Client: Which surface of the target does the binder cover?

Consultant: The target is the OB-fold domain of an Ssb-like single-stranded DNA binding protein from TACK group archaea. The binder, a nanobody, covers a stretch of strands and adjoining loops where aromatic and aliphatic side chains lie among charged ones. Every structure and change in binding discussed here is a computed prediction, not a laboratory measurement.

Client: The target sequence is: MYGQGKKPMKLNDLRPGMEHVNLRVKLVSLEEPREVETSYGITHVLVEGLVEDDSGKMGLTVWNERIEQLGRVKVGENVELKDCFVTSFKGVLSVNVGRDSEISTSDSANES

The starting nanobody is: ELQLVESGGGLVQAGGSLTVSCAASGFTFSNWDMGWSRQAPGKERELVAGISTDDRTVYADTVKGRFTISRDNAKNTLYLQMNSLKPEDTAMYYCARFILLPRGGPEDIYWGQGTQVTVSG

In silico complex, binder last:
């Protein structure tokens, strides 16, 4: 599993299809929540954003119930992203905070 | 390698029942919406049923009340229980993994090889 252990991966290490990814990044921006309806009629809610580390920048997508965890963090802060997955659309990568993922501040990540 | 392998198709009499299955591998099954589509000869592929990561379901009107989609995340398996089958249900049935595109573009769908269901009578 990627990023398991003490050292998180860097954004430029990410490749499409990676799962169980752990990252320490700065939260650069967040857009307003929006709904997307799939071709099969299921509605998801997502928040898109941008994250960065010393290796680069990457898109962030936070899905469904995980959006509530954004209340723990502020734009401009360093955050811990746990157990994420990486997707690609037309060559553009995104880090996805999905069902099994977690967002926390770097301060709260140190509490355990 | 990502794989979707359908099984359980066959010949069945009208009014009968059949379950088709899809074994998934090469990805974290529980993170993805899944579904079944079908294609009859000379027809366009059509969605039959979908199931979200949190088990919400949708069905085409033509199968609602007769078909049930389900998933077993522990076994990485997707199911379609088909009851009260009709000759118009005859088709190749495909397991699908849906990729959610945040920008609202067309979904990237990965398909299996399909399993043939033939309803006679």
């Amino acid at each position: 599993m990627y990023g398991q252990g003490k050292k998180p991966m860097k954004l430029n290490d990410l490749r499409p299809g990676m799962e169980h990814v752990n990252l320490r990044v700065k939260l650069v921006s967040l857009e307003e929540p929006r709904e997307v309806e799939t071709s099969y009629g299921i509605t998801h809610v997502l928040v898109e954003g941008l994250v960065e580390d010393d290796s680069g920048k990457m898109g962030l997508t936070v899905w469904n119930e995980r959006i509530e965890q954004l209340g723990r963090v502020k734009v401009g802060e360093n955050v811990e992203l746990k157990d994420c997955f990486v997707t690609s659309f037309k060559g553009v990568l995104s880090v996805n905070v999905g069902r099994d993922s977690e967002i926390s501040t770097s301060d709260s990540a140190n509490e355990s | 390698e990502l794989q979707l392998v359908e099984s359980g198709g066959g010949l069945v009499q009208a009014g009968g029942s059949l379950t088709v299955s899809c074994a998934a591998s090469g990805f974290t099954f529980s993170n993805w919406d899944m579904g079944w589509s079908r294609q009859a000869p000379g027809k366009e592929r059509e969605l039959v049923a979908g199931i979200s990561t949190d088990d919400r379901t949708v069905y085409a009107d033509t199968v609602k009340g007769r078909f049930t989609i389900s998933r077993d995340n522990a076994k990485n398996t997707l199911y379609l229980q088909m009851n009260s089958l009709k000759p118009e249900d005859t088709a190749m049935y495909y397991c699908a993994r849906f990729i959610l595109l945040p920008r609202g573009g067309p979904e990237d769908i990965y398909w299996g090889q399909g399993t043939q269901v033939t309803v006679s009578g």

How do they meet?

Consultant: Numbering each chain sequentially, without an antibody scheme, CDR1 reaches target Glu19, Tyr40, His44 and Phe85. CDR2 lies by target Tyr40, Ile42 and Thr43, and CDR3 spreads from target Thr38 and Ser39 to Trp63 and Phe89. Each mutant is made from and compared with the reference, meaning the best design so far.

Client: What does Arg56Thr do in CDR2?

Consultant: Predicted binding is about unchanged, so the reference stays. Arg56 hydrogen-bonds to the backbone of target Thr43, whereas threonine only grazes target Ile42. That bond appears dispensable, or is offset by new CDR3 contacts with target Val36 and Thr87.

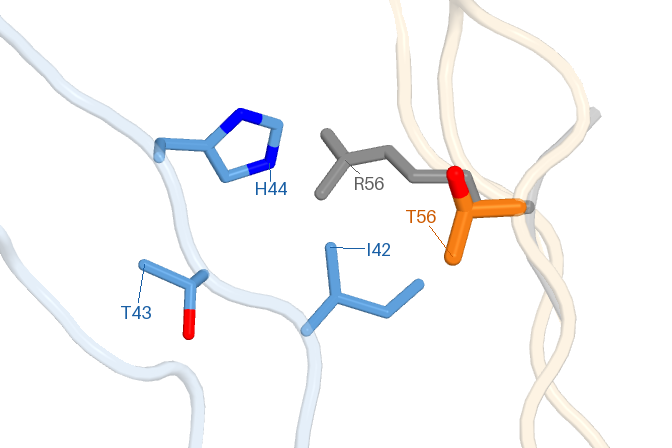
Arg56Thr near target Ile42, Thr43 and His44, with the old side chain gray, the new one orange and target residues blue. Dashes in these pictures mark polar contacts in a single prediction; the text follows the consensus of the predictions, so the two can differ.

Client: And Phe98Val in CDR3?

Consultant: It is predicted to strengthen binding and becomes the reference. Phenylalanine rests against target Tyr40, while valine touches both Tyr40 and Thr38. Binder Ser37 also gains a hydrogen bond to that tyrosine, suggesting that the smaller side chain lets the target loop settle against the framework.

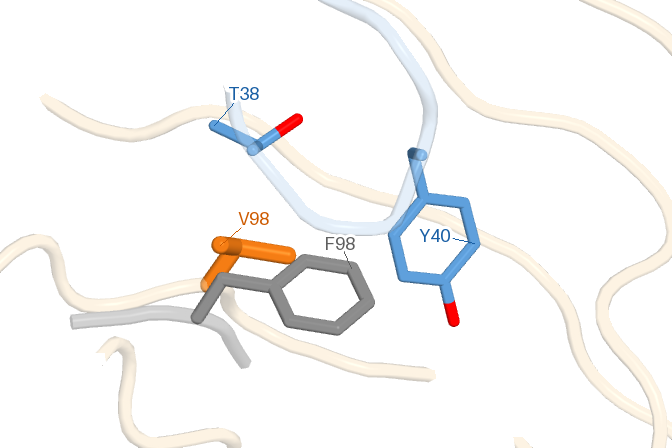
Phe98Val beside target Thr38 and Tyr40.

Client: What about Ser30His in CDR1, Ile51Ser in CDR2 and Val98Asn together?

Consultant: The calculation strongly disfavors them. In the reference, Ser30 hydrogen-bonds to target Asp100, Ile51 brushes target Ile42, and Val98 meets target Thr38 and Tyr40. The mutant cannot be placed reliably. Making two hydrophobic positions polar may disturb both fold and interface, but no single substitution can be blamed.

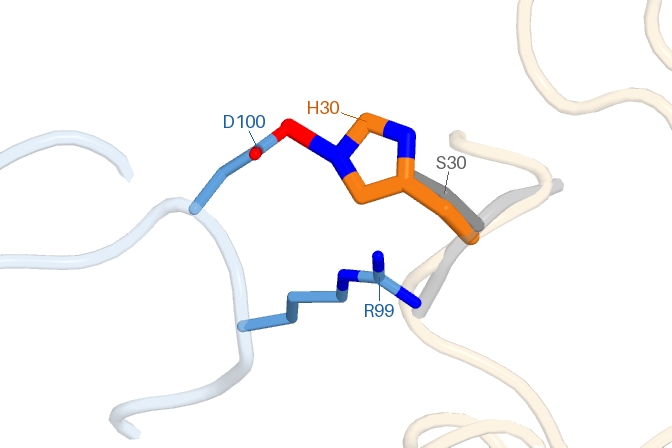
Ser30His with target Arg99 and Asp100.

Client: How do Asn31Met, Ser52Arg and Gly104His fare, one in each CDR?

Consultant: They are predicted to weaken binding greatly. Originally Asn31 touches target Phe85, Ser52 sits against target Ile42, and Gly104 skims target Arg34, Glu48 and Phe89. All the replacements are larger, so crowding is plausible, though there is no trustworthy model of the complex to show it.

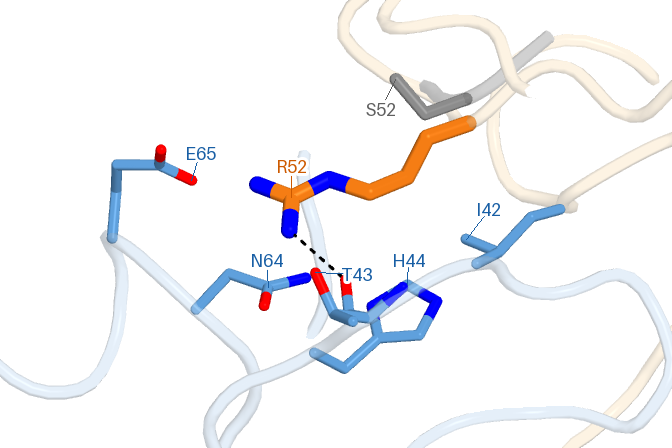
Ser52Arg with target Ile42, Thr43, His44, Asn64 and Glu65.

Client: And Ser52Tyr alone?

Consultant: That is heavily disfavored, and the binding arrangement is again uncertain. Serine fits against target Ile42, where I infer there is little room for a ring. A size limit would also fit the mutant containing Arg52.

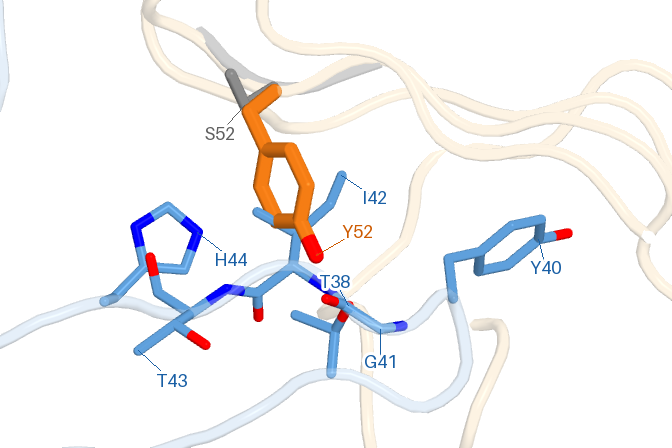
Ser52Tyr laid onto the reference pose, near target Tyr40, Ile42 and His44.

Client: What happens with Pro106Thr in CDR3?

Consultant: The calculation is essentially indifferent, and proline stays. Threonine has a looser hold on target Phe89, and binder Arg103 loses its backbone hydrogen bond to target Glu48. New contacts, from binder Pro102 to that glutamate and binder Val58 to target Ile42, may compensate.

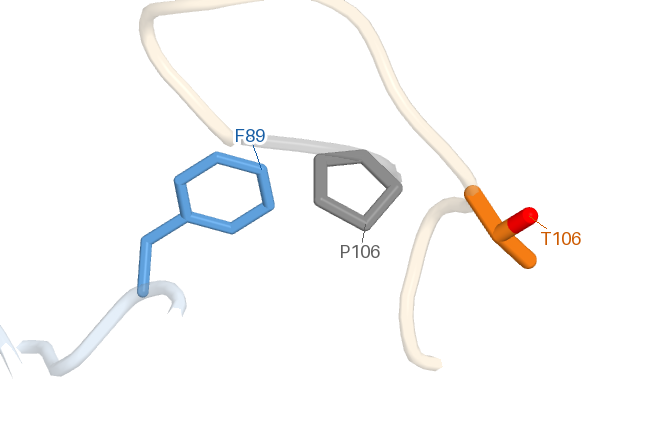
Pro106Thr beside target Phe89.

Client: What about Trp32Tyr in CDR1?

Consultant: Predicted binding strengthens greatly, making this the reference. Tryptophan leans on target Phe85, while tyrosine only lightly touches Phe85 and Glu19. Binder Leu101 gains contact with target Thr87, but the contacts hardly explain so large a gain. Perhaps the smaller ring lets the loops seat better.

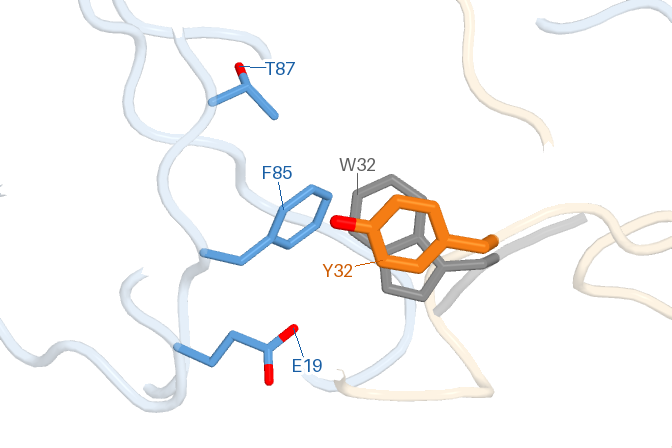
Trp32Tyr near target Glu19, Phe85 and Thr87.

Client: And Gly104Phe in CDR3?

Consultant: It is strongly disfavored. Glycine scarcely reaches target Phe89, whereas phenylalanine presses against Phe89 and Val92. However, binder Ile99, Leu101 and Pro102 lose their respective contacts with target Phe85, Thr87 and Thr61. The ring seems to gain local contact by displacing the rest of its loop, which may need glycine's flexibility.

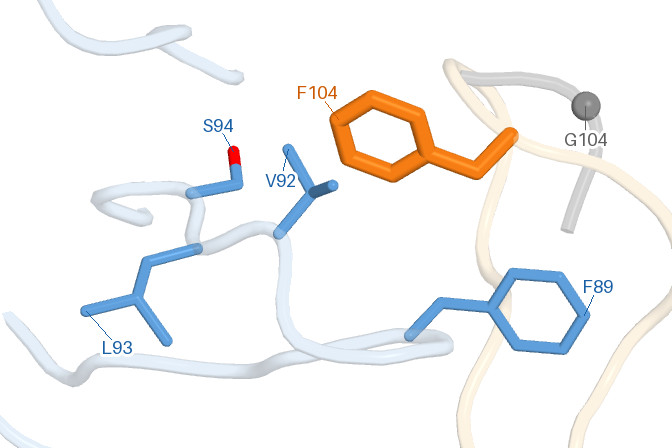
Gly104Phe with target Phe89, Val92, Leu93 and Ser94.

Client: Suppose Phe27Pro in CDR1 is combined with Ile51Val in CDR2 and Arg103Lys in CDR3?

Consultant: That mutant is predicted to weaken binding. Proline makes fuller contact with target Glu19, and position 51 still just brushes target Ile42. Arg103 hydrogen-bonds with target Glu48 and the Gly49 backbone, while lysine merely grazes target Arg34 and Glu48. Those lost bonds could matter, but the substitutions are not separated.

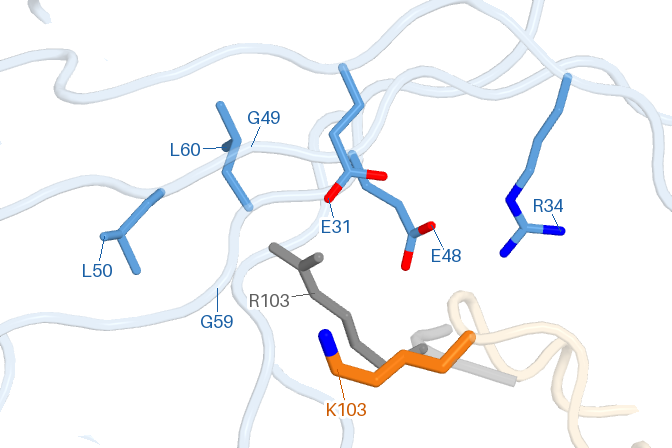
Arg103Lys near target Arg34, Glu48 and Gly49.

Client: What if Arg103Lys comes with Asn31Val and Gly35Trp in CDR1?

Consultant: Predicted binding falls sharply. Lysine here forms salt bridges with target Glu31 and Glu48. Binder Val31 keeps contact with target Phe85 but loses asparagine's hydrogen bond to the target Arg99 backbone. Trp35 presses on target Tyr40, which glycine hardly reaches, and that tyrosine loses its bond to binder Ser37. Crowding there is one possible cause.

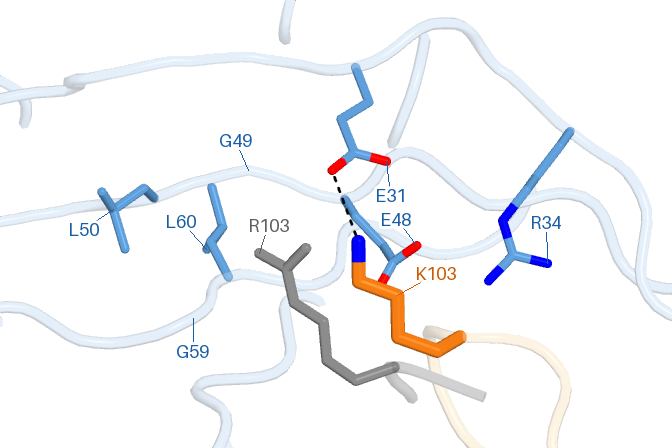
Arg103Lys with target Glu31, Glu48 and Gly49.

Client: How about Asn31Trp, Val58Thr and Pro106Leu, across the three CDRs?

Consultant: The calculation favors this mutant, and all three substitutions enter the reference. Trp31 gives up the bond to the target Arg99 backbone but spreads over target Glu19, His20, Asp83, Phe85 and Asp100, hydrogen-bonding to the last. Thr58 turns valine's faint contacts into a hydrogen bond with the target Tyr40 backbone and a closer fit against Gly41. Leu106, like proline, rests on target Phe89. The broad ring and added hydroxyl may both contribute.

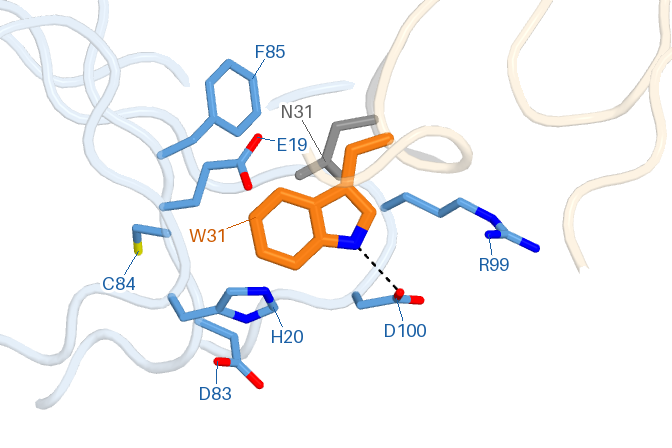
Asn31Trp among target Glu19, His20, Asp83, Phe85 and Asp100.

Client: What does Trp31Tyr do?

Consultant: A large weakening of binding is predicted. Tyrosine still touches target Glu19, Phe85 and Asp100 and hydrogen-bonds to His20, but loses the Asp83 contact and the Asp100 bond. Binder Ser30 also loses its bond to target Arg99. A single ring apparently cannot fill this patch as the indole does.

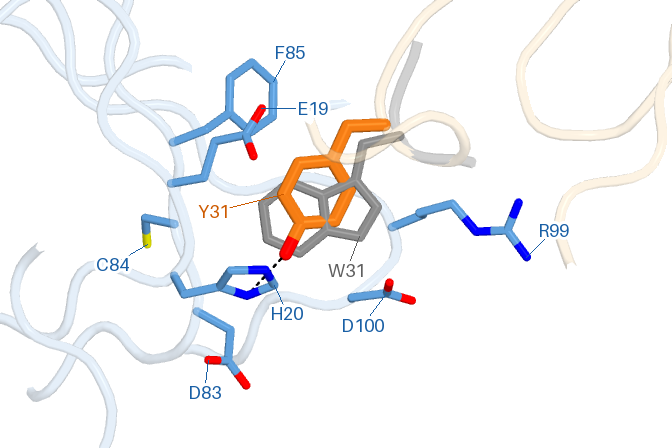
Trp31Tyr with target Glu19, His20, Asp83, Phe85 and Asp100.

Client: And Trp31Arg?

Consultant: This too is strongly disfavored. Of tryptophan's broad footprint, arginine keeps only glancing contact with target Glu19 and Phe85, and it forms no salt bridge despite the nearby acids. Shape seems to count for more here than opposite charge.

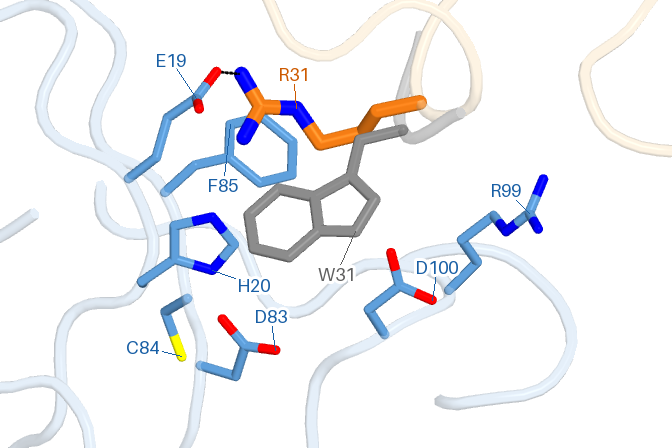
Trp31Arg near target Glu19, Asp83, Phe85 and Asp100.

Client: What about Arg103Met in CDR3?

Consultant: It leaves predicted binding much the same, so arginine remains. In this reference Arg103 only skims target Arg34 and Glu48, and methionine lies against target Val92 instead. The positive charge appears unnecessary in this setting.

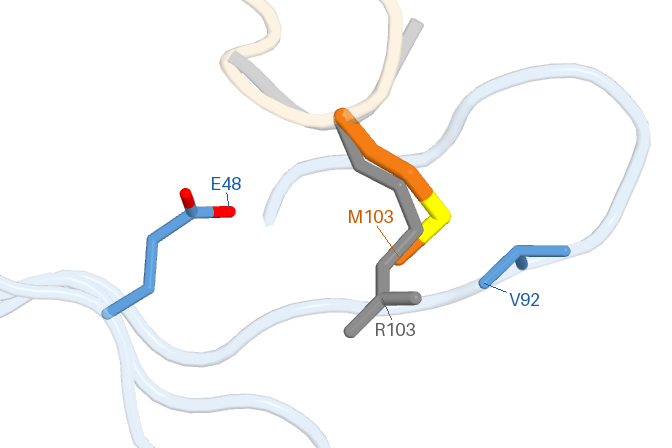
Arg103Met with target Glu48 and Val92.

Client: How does Trp31Asn fare with Ile99Gln and Glu107Asp in CDR3?

Consultant: Binding is predicted to be far weaker. Asn31 retains only target Phe85, and binder Tyr32 loses its hold on target Glu19. Gln99 meets target Thr87 more fully than isoleucine does, and Asp107 preserves glutamate's contacts with target Thr38 and Ser39. Given the single substitutions at position 31, losing tryptophan is the likeliest cause.

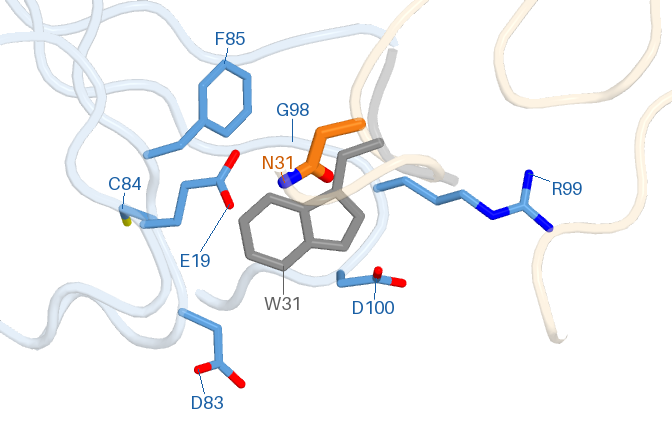
Trp31Asn with target Glu19, Asp83, Phe85 and Asp100.

Client: And Trp31Ser and Tyr32Trp, with Pro102His in CDR3?

Consultant: The calculation disfavors them by a wide margin. Ser31 hardly reaches target Asp100, and Trp32 lacks tyrosine's hydrogen bond to target Glu19. Pro102 nestles against target Leu46, Glu48 and Trp63, its backbone bonding to Arg34, whereas histidine just brushes that arginine. Each position loses contact, so all may share the cost.

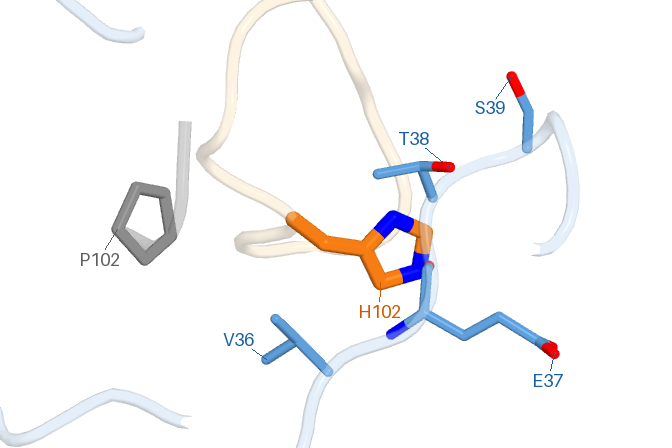
Pro102His, with the old binder laid onto the new pose, near target Val36, Glu37, Thr38 and Ser39.

Client: What about Tyr32Lys, Val98Phe and Glu107Asn?

Consultant: Together they are predicted to weaken binding greatly. Lys32 forms a salt bridge with target Glu19 but gives up Phe85. Phe98 loses target Thr38, and the bond from binder Ser37 to target Tyr40 disappears, reversing the earlier gain. Asn107 keeps a hydrogen bond to target Ser39 but loses the one to its backbone, along with the Thr38 contact. Their separate costs are unknown.

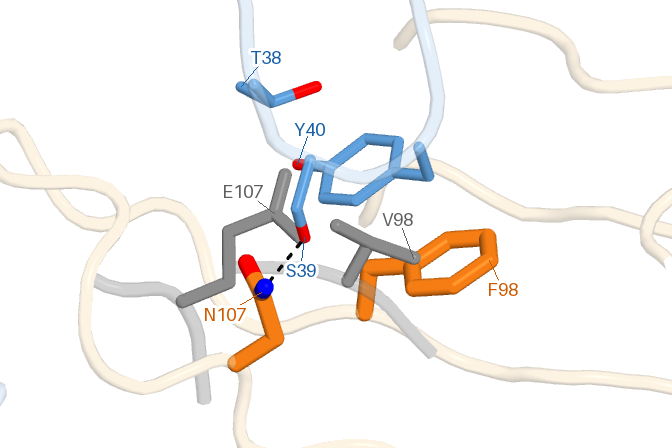
Glu107Asn and Val98Phe beside target Thr38, Ser39 and Tyr40.

Client: Which design ranks best overall?

Consultant: The one carrying Asn31Trp, Trp32Tyr, Val58Thr, Phe98Val and Pro106Leu. Its interface is confidently modelled, and it is predicted to bind far more strongly than the start. Its sequence is: ELQLVESGGGLVQAGGSLTVSCAASGFTFSWYDMGWSRQAPGKERELVAGISTDDRTTYADTVKGRFTISRDNAKNTLYLQMNSLKPEDTAMYYCARVILLPRGGLEDIYWGQGTQVTVSG

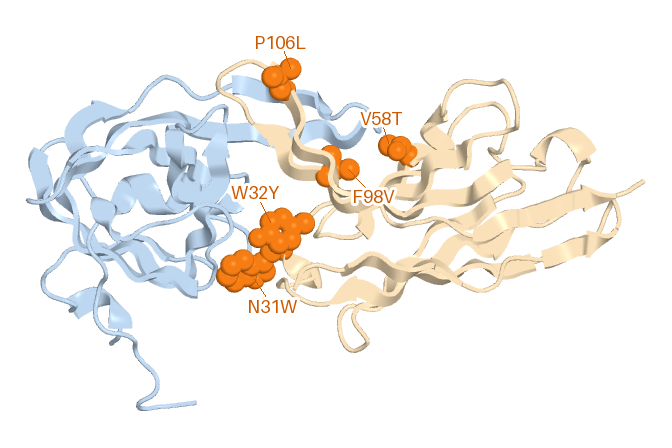
The final complex, with the target pale blue, the binder pale orange and side chains that differ from the start as orange spheres.

Client: So what does this target want from a binder?

Consultant: In CDR1, the predictions favor tryptophan at 31, spanning the patch around target Phe85 and bonding to Asp100, with the smaller tyrosine at 32 beside target Glu19. Around the target's Tyr40 loop they favor compact binder residues: valine at 98, serine at 52, and hydrogen-bonding hydroxyls at 37 and perhaps 58. In CDR3, the favored design sets Leu100, Leu101, Pro102 and Leu106 against the hydrophobic surface around target Trp63 and Phe89, while Glu107 bonds to target Ser39, although those contributions are not isolated. Binder positions 56, 103 and 106 tolerate some change.

The predictions argue against bulk at binder positions 52, 98 and 104, and possibly 35, and against trading the CDR1 aromatics for positive charges. A new salt bridge or hydrophobic contact seems to offer little when neighboring residues lose their fit.